Interviewer: This site on the Lar family restriction alleviation protein of Pseudomonas aeruginosa sets a strand's polar backbone beside helices bearing both greasy and charged side chains. How can an 85-residue minibinder satisfy them all?

The target: MAEELKPCPFCGCSMRLESNRDWHRIVGDHALECAFSDSETMMVPATKEQRDIAVSDWNTRAIPAGHVVVPRELLERLYSSDTATALMAAAELRAILYP

The starting binder: SPNSPYLTIDKDILNKIINATNAPPKEFAAIIAEAVEHQPSREDARELATIAFDANIAKYEKLGDKKSVKELKKYKKEILKAIDN

Predicted structure:
Amino acid sequence: MAEELKPCPFCGCSMRLESNRDWHRIVGDHALECAFSDSETMMVPATKEQRDIAVSDWNTRAIPAGHVVVPRELLERLYSSDTATALMAAAELRAILYP
Amino acid sequence: SPNSPYLTIDKDILNKIINATNAPPKEFAAIIAEAVEHQPSREDARELATIAFDANIAKYEKLGDKKSVKELKKYKKEILKAIDN
Repeated sequence: MAEELKPCPFCGCSMRLESNRDWHRIVGDHALECAFSDSETMMVPATKEQRDIAVSDWNTRAIPAGHVVVPRELLERLYSSDTATALMAAAELRAILYP
Repeated sequence: SPNSPYLTIDKDILNKIINATNAPPKEFAAIIAEAVEHQPSREDARELATIAFDANIAKYEKLGDKKSVKELKKYKKEILKAIDN
């Protein structure tokens, strides 16, 4: 049974496998703020073995139940000595928790 | 993955971190100690601890609170050692 691609762990968009003679590629229509919006996802040589490895590697990125993905810099800003900066970071993090 | 721009974190733990941003060093360290236990790997635990402690240390360095800096550096060392063991 072919392994189903999981949604993007950050923005939740559907992922798809695109293929041609030369390569396989895992792609999605990511939201603008998504961590992966500016990066090409996995591109591997066009063999069954490499396709299966790429799918497995993508699906390993799945977020564990009860977890969220947060920007590193948001956590750093949470501890800013500037109160307004820290409060804005807290609000952004709460929006990730309670969308 | 070292220096990732993103972290995976338990929702309940993140809520505790948000609500304790001004916690004293000992209370902050206890929250981070709990947080690292919920990370999916030792690498993720080290990264979370390093980011959180370094940011809080920098805050107290800017405020000139040398005692809090010293305490936080001690707690950071203890927690990183515990992660590796």

Designer: It begins with a strand paired to the target's, and three helices alongside. Every structure and binding effect here comes from a computed prediction, with nothing measured. Each round is compared with the working design, the best so far.

Interviewer: Take valines in place of Leu7 and Ile9, which pair with target Val70 and Val68, isoleucine for Asn19, which hydrogen-bonds to target Arg94, and threonine for Pro24, off the interface. What is the impact?

Designer: Negative, as predicted. Both valines keep their backbone pairing, but isoleucine cannot supply the hydrogen bond and only grazes Arg94. That may contribute, though no substitution is isolated.

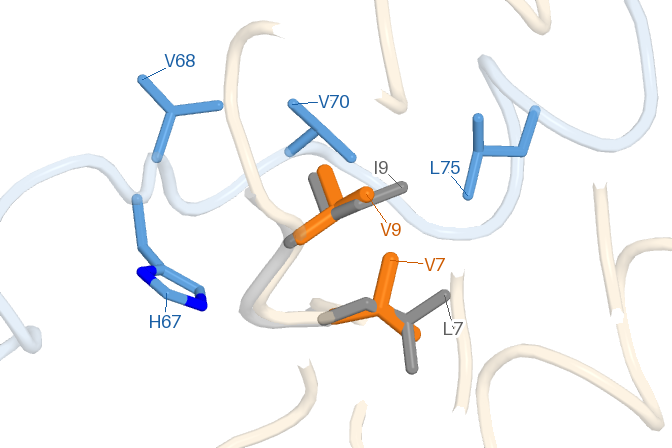
Valines in place of Leu7 and Ile9 near target Val68 and Val70, with old side chains gray, new ones orange and target residues blue. The close-ups each come from a single predicted structure, whose polar contacts are dashed; the description keeps to bonds found in a majority of the models.

Interviewer: Consider glutamate in place of Tyr6, tyrosine for Asp10, isoleucine for Lys11 and alanine for the noncontacting Tyr60. Tyr6 touches target Ala35, Val69 and Pro71, Asp10 target His67, and Lys11 target Gly66 through Val68 and Leu97. Does this variant retain less affinity?

Designer: Yes, far less in the prediction. No reliable bound arrangement emerges, so contacts cannot assign blame.

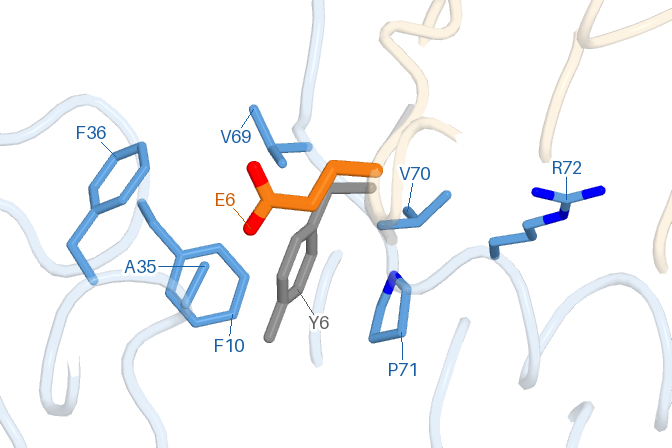
Glutamate in place of Tyr6, laid onto the earlier pose near target Ala35, Val69 and Pro71.

Interviewer: How would engagement change with asparagine in place of Lys11, methionines for Leu14 and Ile18, and tryptophan for Asn19? Leu14 rests against target Leu93 and Leu97, and Ile18 against target Ala90, Leu93 and Arg94.

Designer: Modelled engagement weakens greatly, and the binder's placement becomes uncertain. Reshaping four contact residues on its first helix probably spoils the fit.

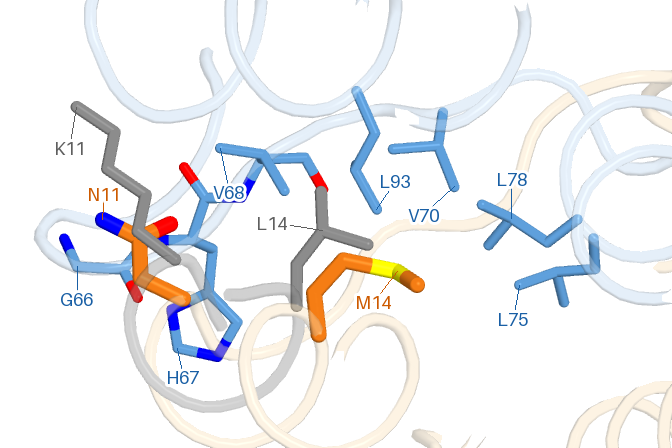
Asparagine in place of Lys11 and methionine for Leu14, near target His67, Val68 and Leu93.

Interviewer: Should I expect a boost from lysine in place of Arg42, which has no lasting target contact?

Designer: No, expect essentially no change. Lysine keeps the positive charge and also stays off the interface, which probably explains it. Arg42 is retained.

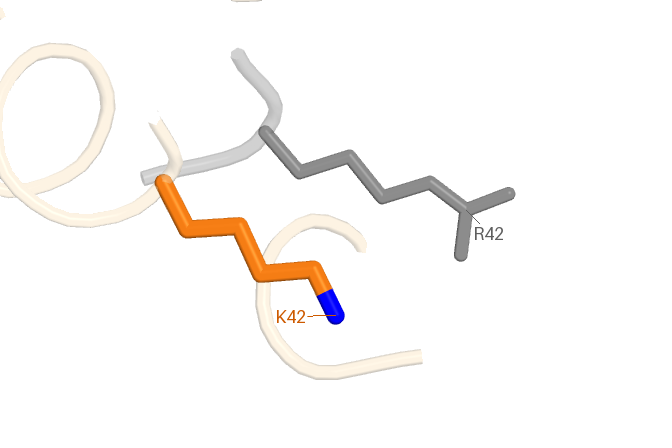
Lysine in place of Arg42, with no target residue close enough to draw.

Interviewer: Identify the impact of tyrosine in place of Leu7, the backbone partner of target Val70.

Designer: Predicted binding strength decreases. Tyrosine keeps the pairing and lies against target Val70, Arg72 and Leu75, while binder Ile18 leaves target Ala90. The larger ring may shift the binder despite adding local contacts.

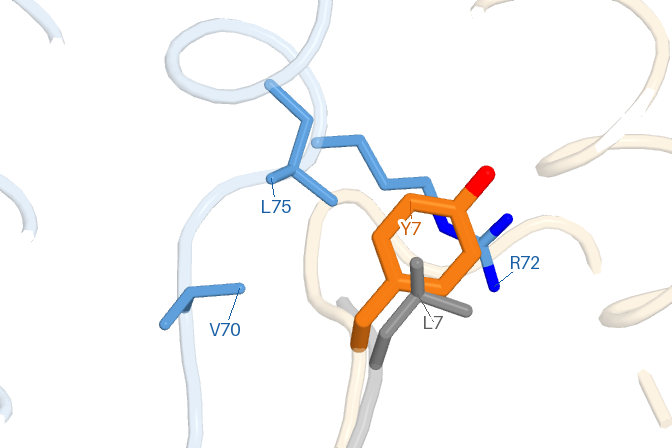
Tyrosine in place of Leu7, near target Val70, Arg72 and Leu75.

Interviewer: How would you describe the impact of serine in place of Asp10, which leans on target His67?

Designer: Negative, according to the prediction. Serine still touches His67, and binder Ile18 again leaves target Ala90. Aspartate's charge may suit the histidine, but the contacts don't settle it.

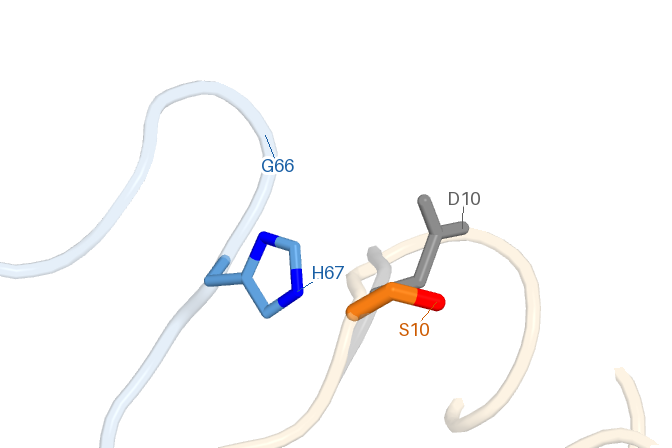
Serine in place of Asp10, near target Gly66 and His67.

Interviewer: Take valine in place of Tyr6, leucine for Lys11 and threonine for Asn19, all at the interface, plus aspartate for Ala55, which touches target Tyr79. Is less affinity retained?

Designer: Yes, predicted affinity is much lower, with no dependable docking. A carboxylate against Tyr79's ring could be costly, but any of the four may contribute.

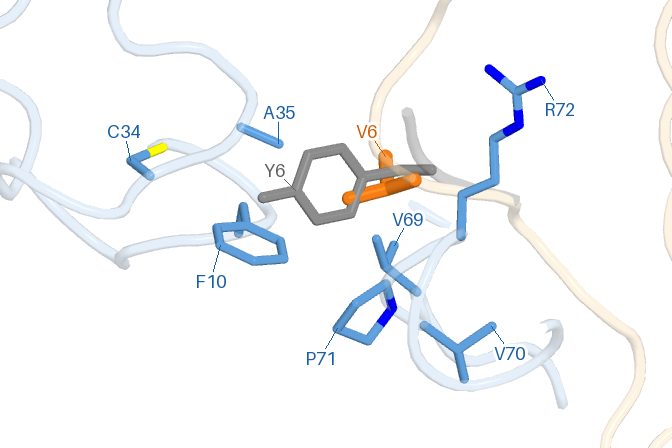
Valine in place of Tyr6, near target Ala35, Val69 and Pro71.

Interviewer: How would aspartate in place of Tyr6 alone change engagement, given the ring's contacts with target Ala35, Val69 and Pro71?

Designer: It leaves computed engagement about unchanged. Aspartate touches only Val69, suggesting that the ring's wider reach adds little. The substitution is not carried forward.

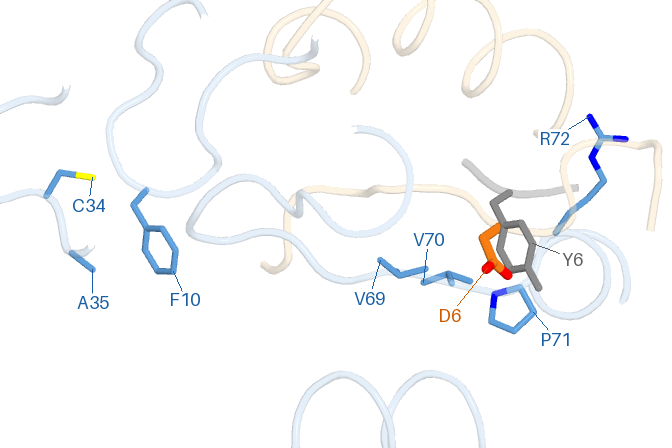
Aspartate in place of Tyr6, near target Ala35, Val69 and Pro71.

Interviewer: Should I expect a boost from aspartate in place of Leu14, which nestles against target Leu93 and Leu97?

Designer: No, expect a steep decline. This substitution alone leaves no trustworthy complex. It probably removes hydrophobic packing and puts a charge where neighboring leucines cannot replace the water around it.

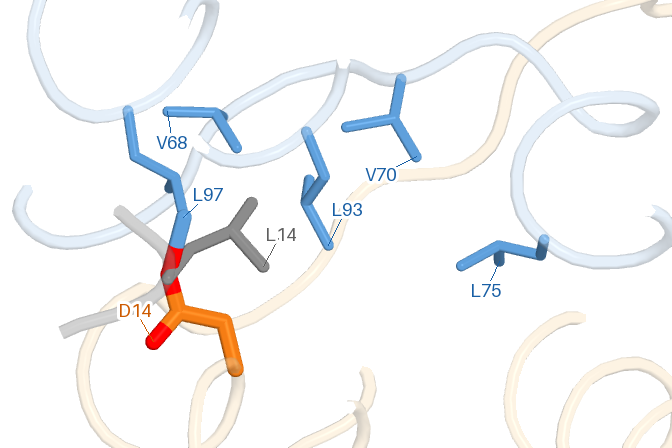
Aspartate in place of Leu14, near target Leu93 and Leu97.

Interviewer: Identify the impact of proline in place of Lys11, leucine for Ile17, valine for Thr21 and leucine for Lys59. Their target partners include Gly66, Tyr79, Leu78 and Ser81, respectively.

Designer: Modelled binding strength decreases. All four keep those partners, but Pro11 loses the backbone hydrogen bond to Gly66 and lysine's other contacts. Proline's lack of an amide hydrogen makes it a plausible, unproven cause.

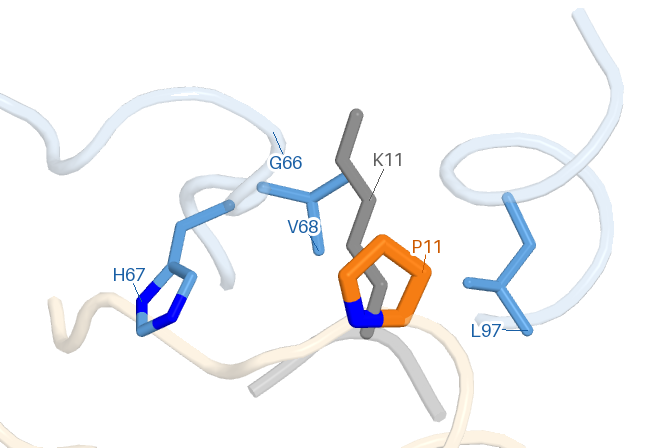
Proline in place of Lys11, near target Gly66, His67, Val68 and Leu97.

Interviewer: What is the impact of just leucine in place of Ile17, which sits against target Tyr79?

Designer: Positive in the prediction, so this replaces the starting binder as the working design. Leu17 only brushes target Leu78 and Tyr79, while binder Pro40 reaches target Pro64 and binder Leu63 reaches target Ser81. The binder may settle differently, since the local contacts don't explain the gain.

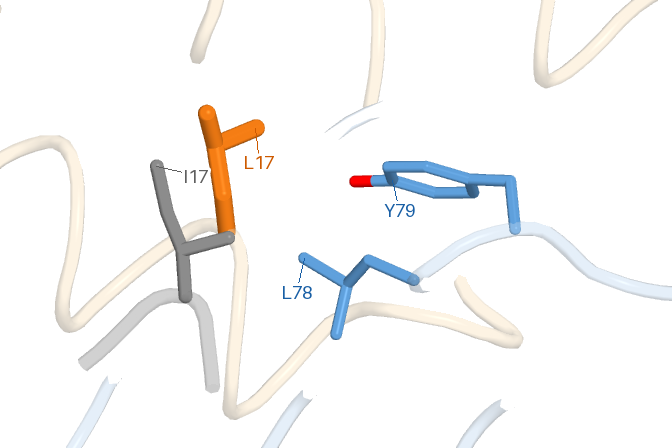
Leucine in place of Ile17, near target Leu78 and Tyr79.

Interviewer: Consider tyrosine in place of Asp10, glutamate for Thr21, arginine for Ile51 and leucine for Lys59. On the target, the first three touch His67, Leu78 and Arg72, respectively, and the last touches Tyr79 and Ser81. Does less affinity remain?

Designer: Yes, far less is predicted. Arg51 forms a salt bridge with target Glu76, but binder Glu47 also approaches that negative charge. Leu59 leaves the interface, and binder His38 loses its hydrogen bond to target His67. Repulsion and lost contacts may outweigh the new attraction.

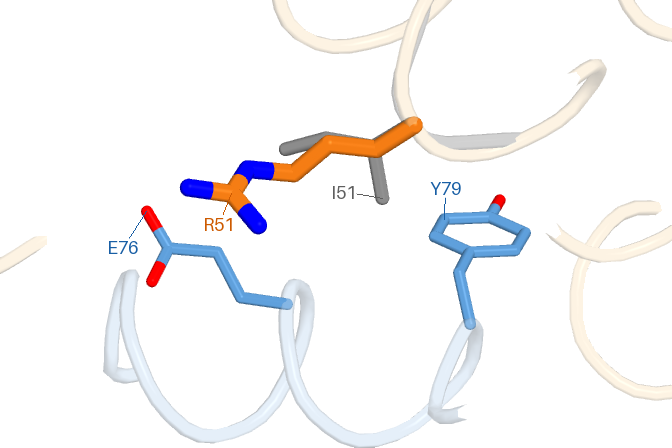
Arginine in place of Ile51 near target Glu76 and Tyr79, with the old binder laid onto the new pose.

Interviewer: How would engagement change with valines in place of the strand-pairing Leu7 and Ile9, again with tyrosine for Asp10 and arginine for Ile51?

Designer: Computed engagement weakens sharply. The valines stay paired, but the salt bridge and like-charge approach at target Glu76 recur, and binder Asn19 and His38 lose their hydrogen bonds. The shared Tyr10 and Arg51 are suspects, though neither is tested alone.

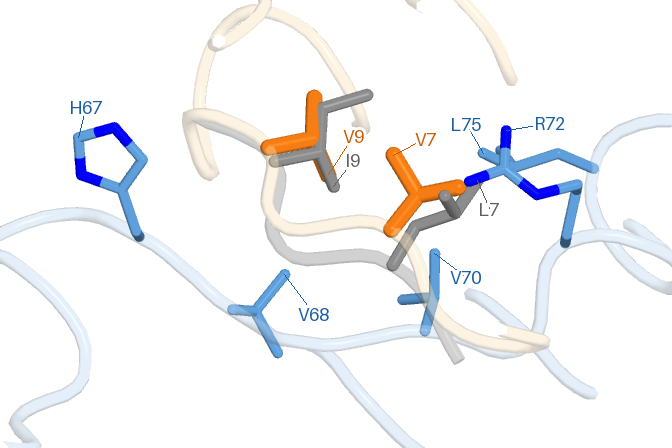
Valines in place of Leu7 and Ile9, near target Val68, Val70, Arg72 and Leu75.

Interviewer: Should I expect a boost from asparagine in place of Lys11, tryptophan for Asn15, aspartate for Ile18 and valine for Lys59? Asn15 skims target Leu97 and Tyr98, while the others' target partners include Gly66, Leu93 and Ser81, respectively.

Designer: No, expect a large decline, with no clear binding geometry. Aspartate beside target Leu93 may repeat the problem at binder position 14, although the other substitutions cloud that reading.

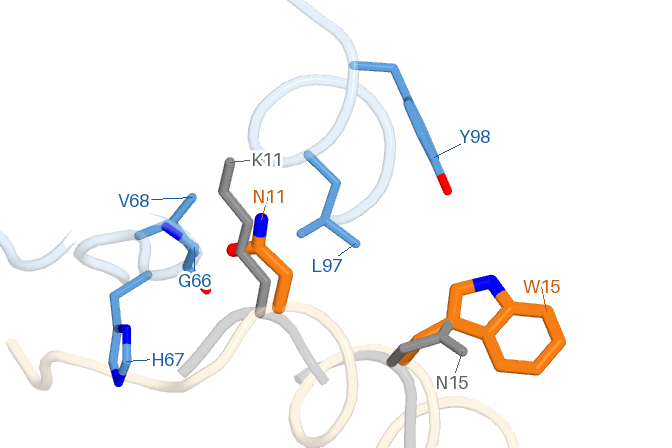
Asparagine in place of Lys11 and tryptophan for Asn15, near target Gly66, Leu97 and Tyr98.

Interviewer: Identify the impact of glutamine in place of Tyr6, isoleucine for Leu17, proline for Val36 and leucine for Ala52. Tyr6 now touches target Phe10, Val69 and Pro71, Leu17 grazes target Leu78 and Tyr79, and the others make no consistent contact.

Designer: Predicted binding strength increases, and all four enter the working design. Leu52 reaches target Leu75 and Tyr79, and binder Ile17 and Ala20 make backbone hydrogen bonds to Tyr79. Gln6 keeps only Val69, and Pro36 stays clear. Leucine may fill hydrophobic space that alanine leaves open, but the credit belongs to the set.

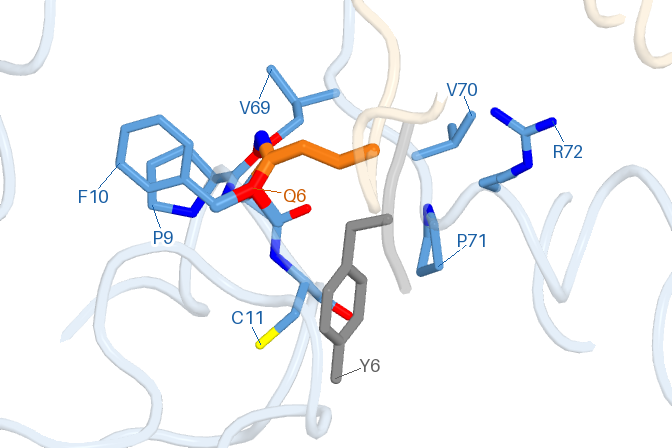
Glutamine in place of Tyr6, near target Phe10, Val69 and Pro71.

Interviewer: What is the impact of asparagine in place of Ile9, aspartate for Asn19, tyrosine for Ala55 and valine for Asn56? Their side chains meet target Val70, Arg94, Glu76 and Tyr79, respectively.

Designer: Strongly negative in the prediction, so the working design stands. Without a credible complex, I can only suspect misplaced polarity at Val70 or crowding near Tyr79.

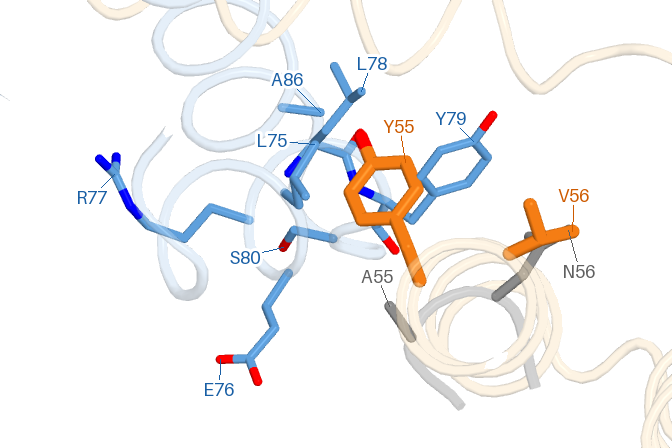
Tyrosine in place of Ala55 and valine for Asn56, laid onto the earlier pose near target Glu76 and Tyr79.

Interviewer: Which design is best overall?

Designer: The one carrying Gln6, Pro36 and Leu52, with Ile17 restored. It is predicted to bind far better than the start, with a confidently modelled interface.

Its sequence: SPNSPQLTIDKDILNKIINATNAPPKEFAAIIAEAPEHQPSREDARELATILFDANIAKYEKLGDKKSVKELKKYKKEILKAIDN

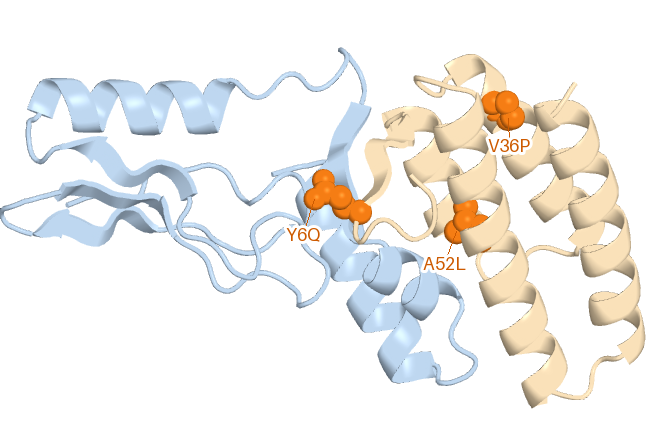
The whole final complex, with the target pale blue, the binder pale orange and side chains that differ from the start as orange spheres.

Interviewer: What does this target want from a binder?

Designer: The predictions favor backbone pairing from binder Pro5, Leu7, Ile9 and Lys11 to target Arg72, Val70, Val68 and Gly66. Along that binder stretch, leucine beats tyrosine at 7, aspartate beats serine at 10, and position 6 needs no ring.

They also favor hydrophobic side chains at binder 14 and 18 against target Leu93 and its neighbors, with the clearest evidence for Leu14, and Asn19 as a hydrogen-bond partner for target Arg94. Target Tyr79 is best surrounded by binder Ile17, Thr21, Phe28, Leu52 and Asn56, though leucine also suits position 17.

They disfavor a negative charge against the target's leucines. Combinations that replace binder Lys11, or put arginine at 51, also fare worse, even when arginine gains a salt bridge.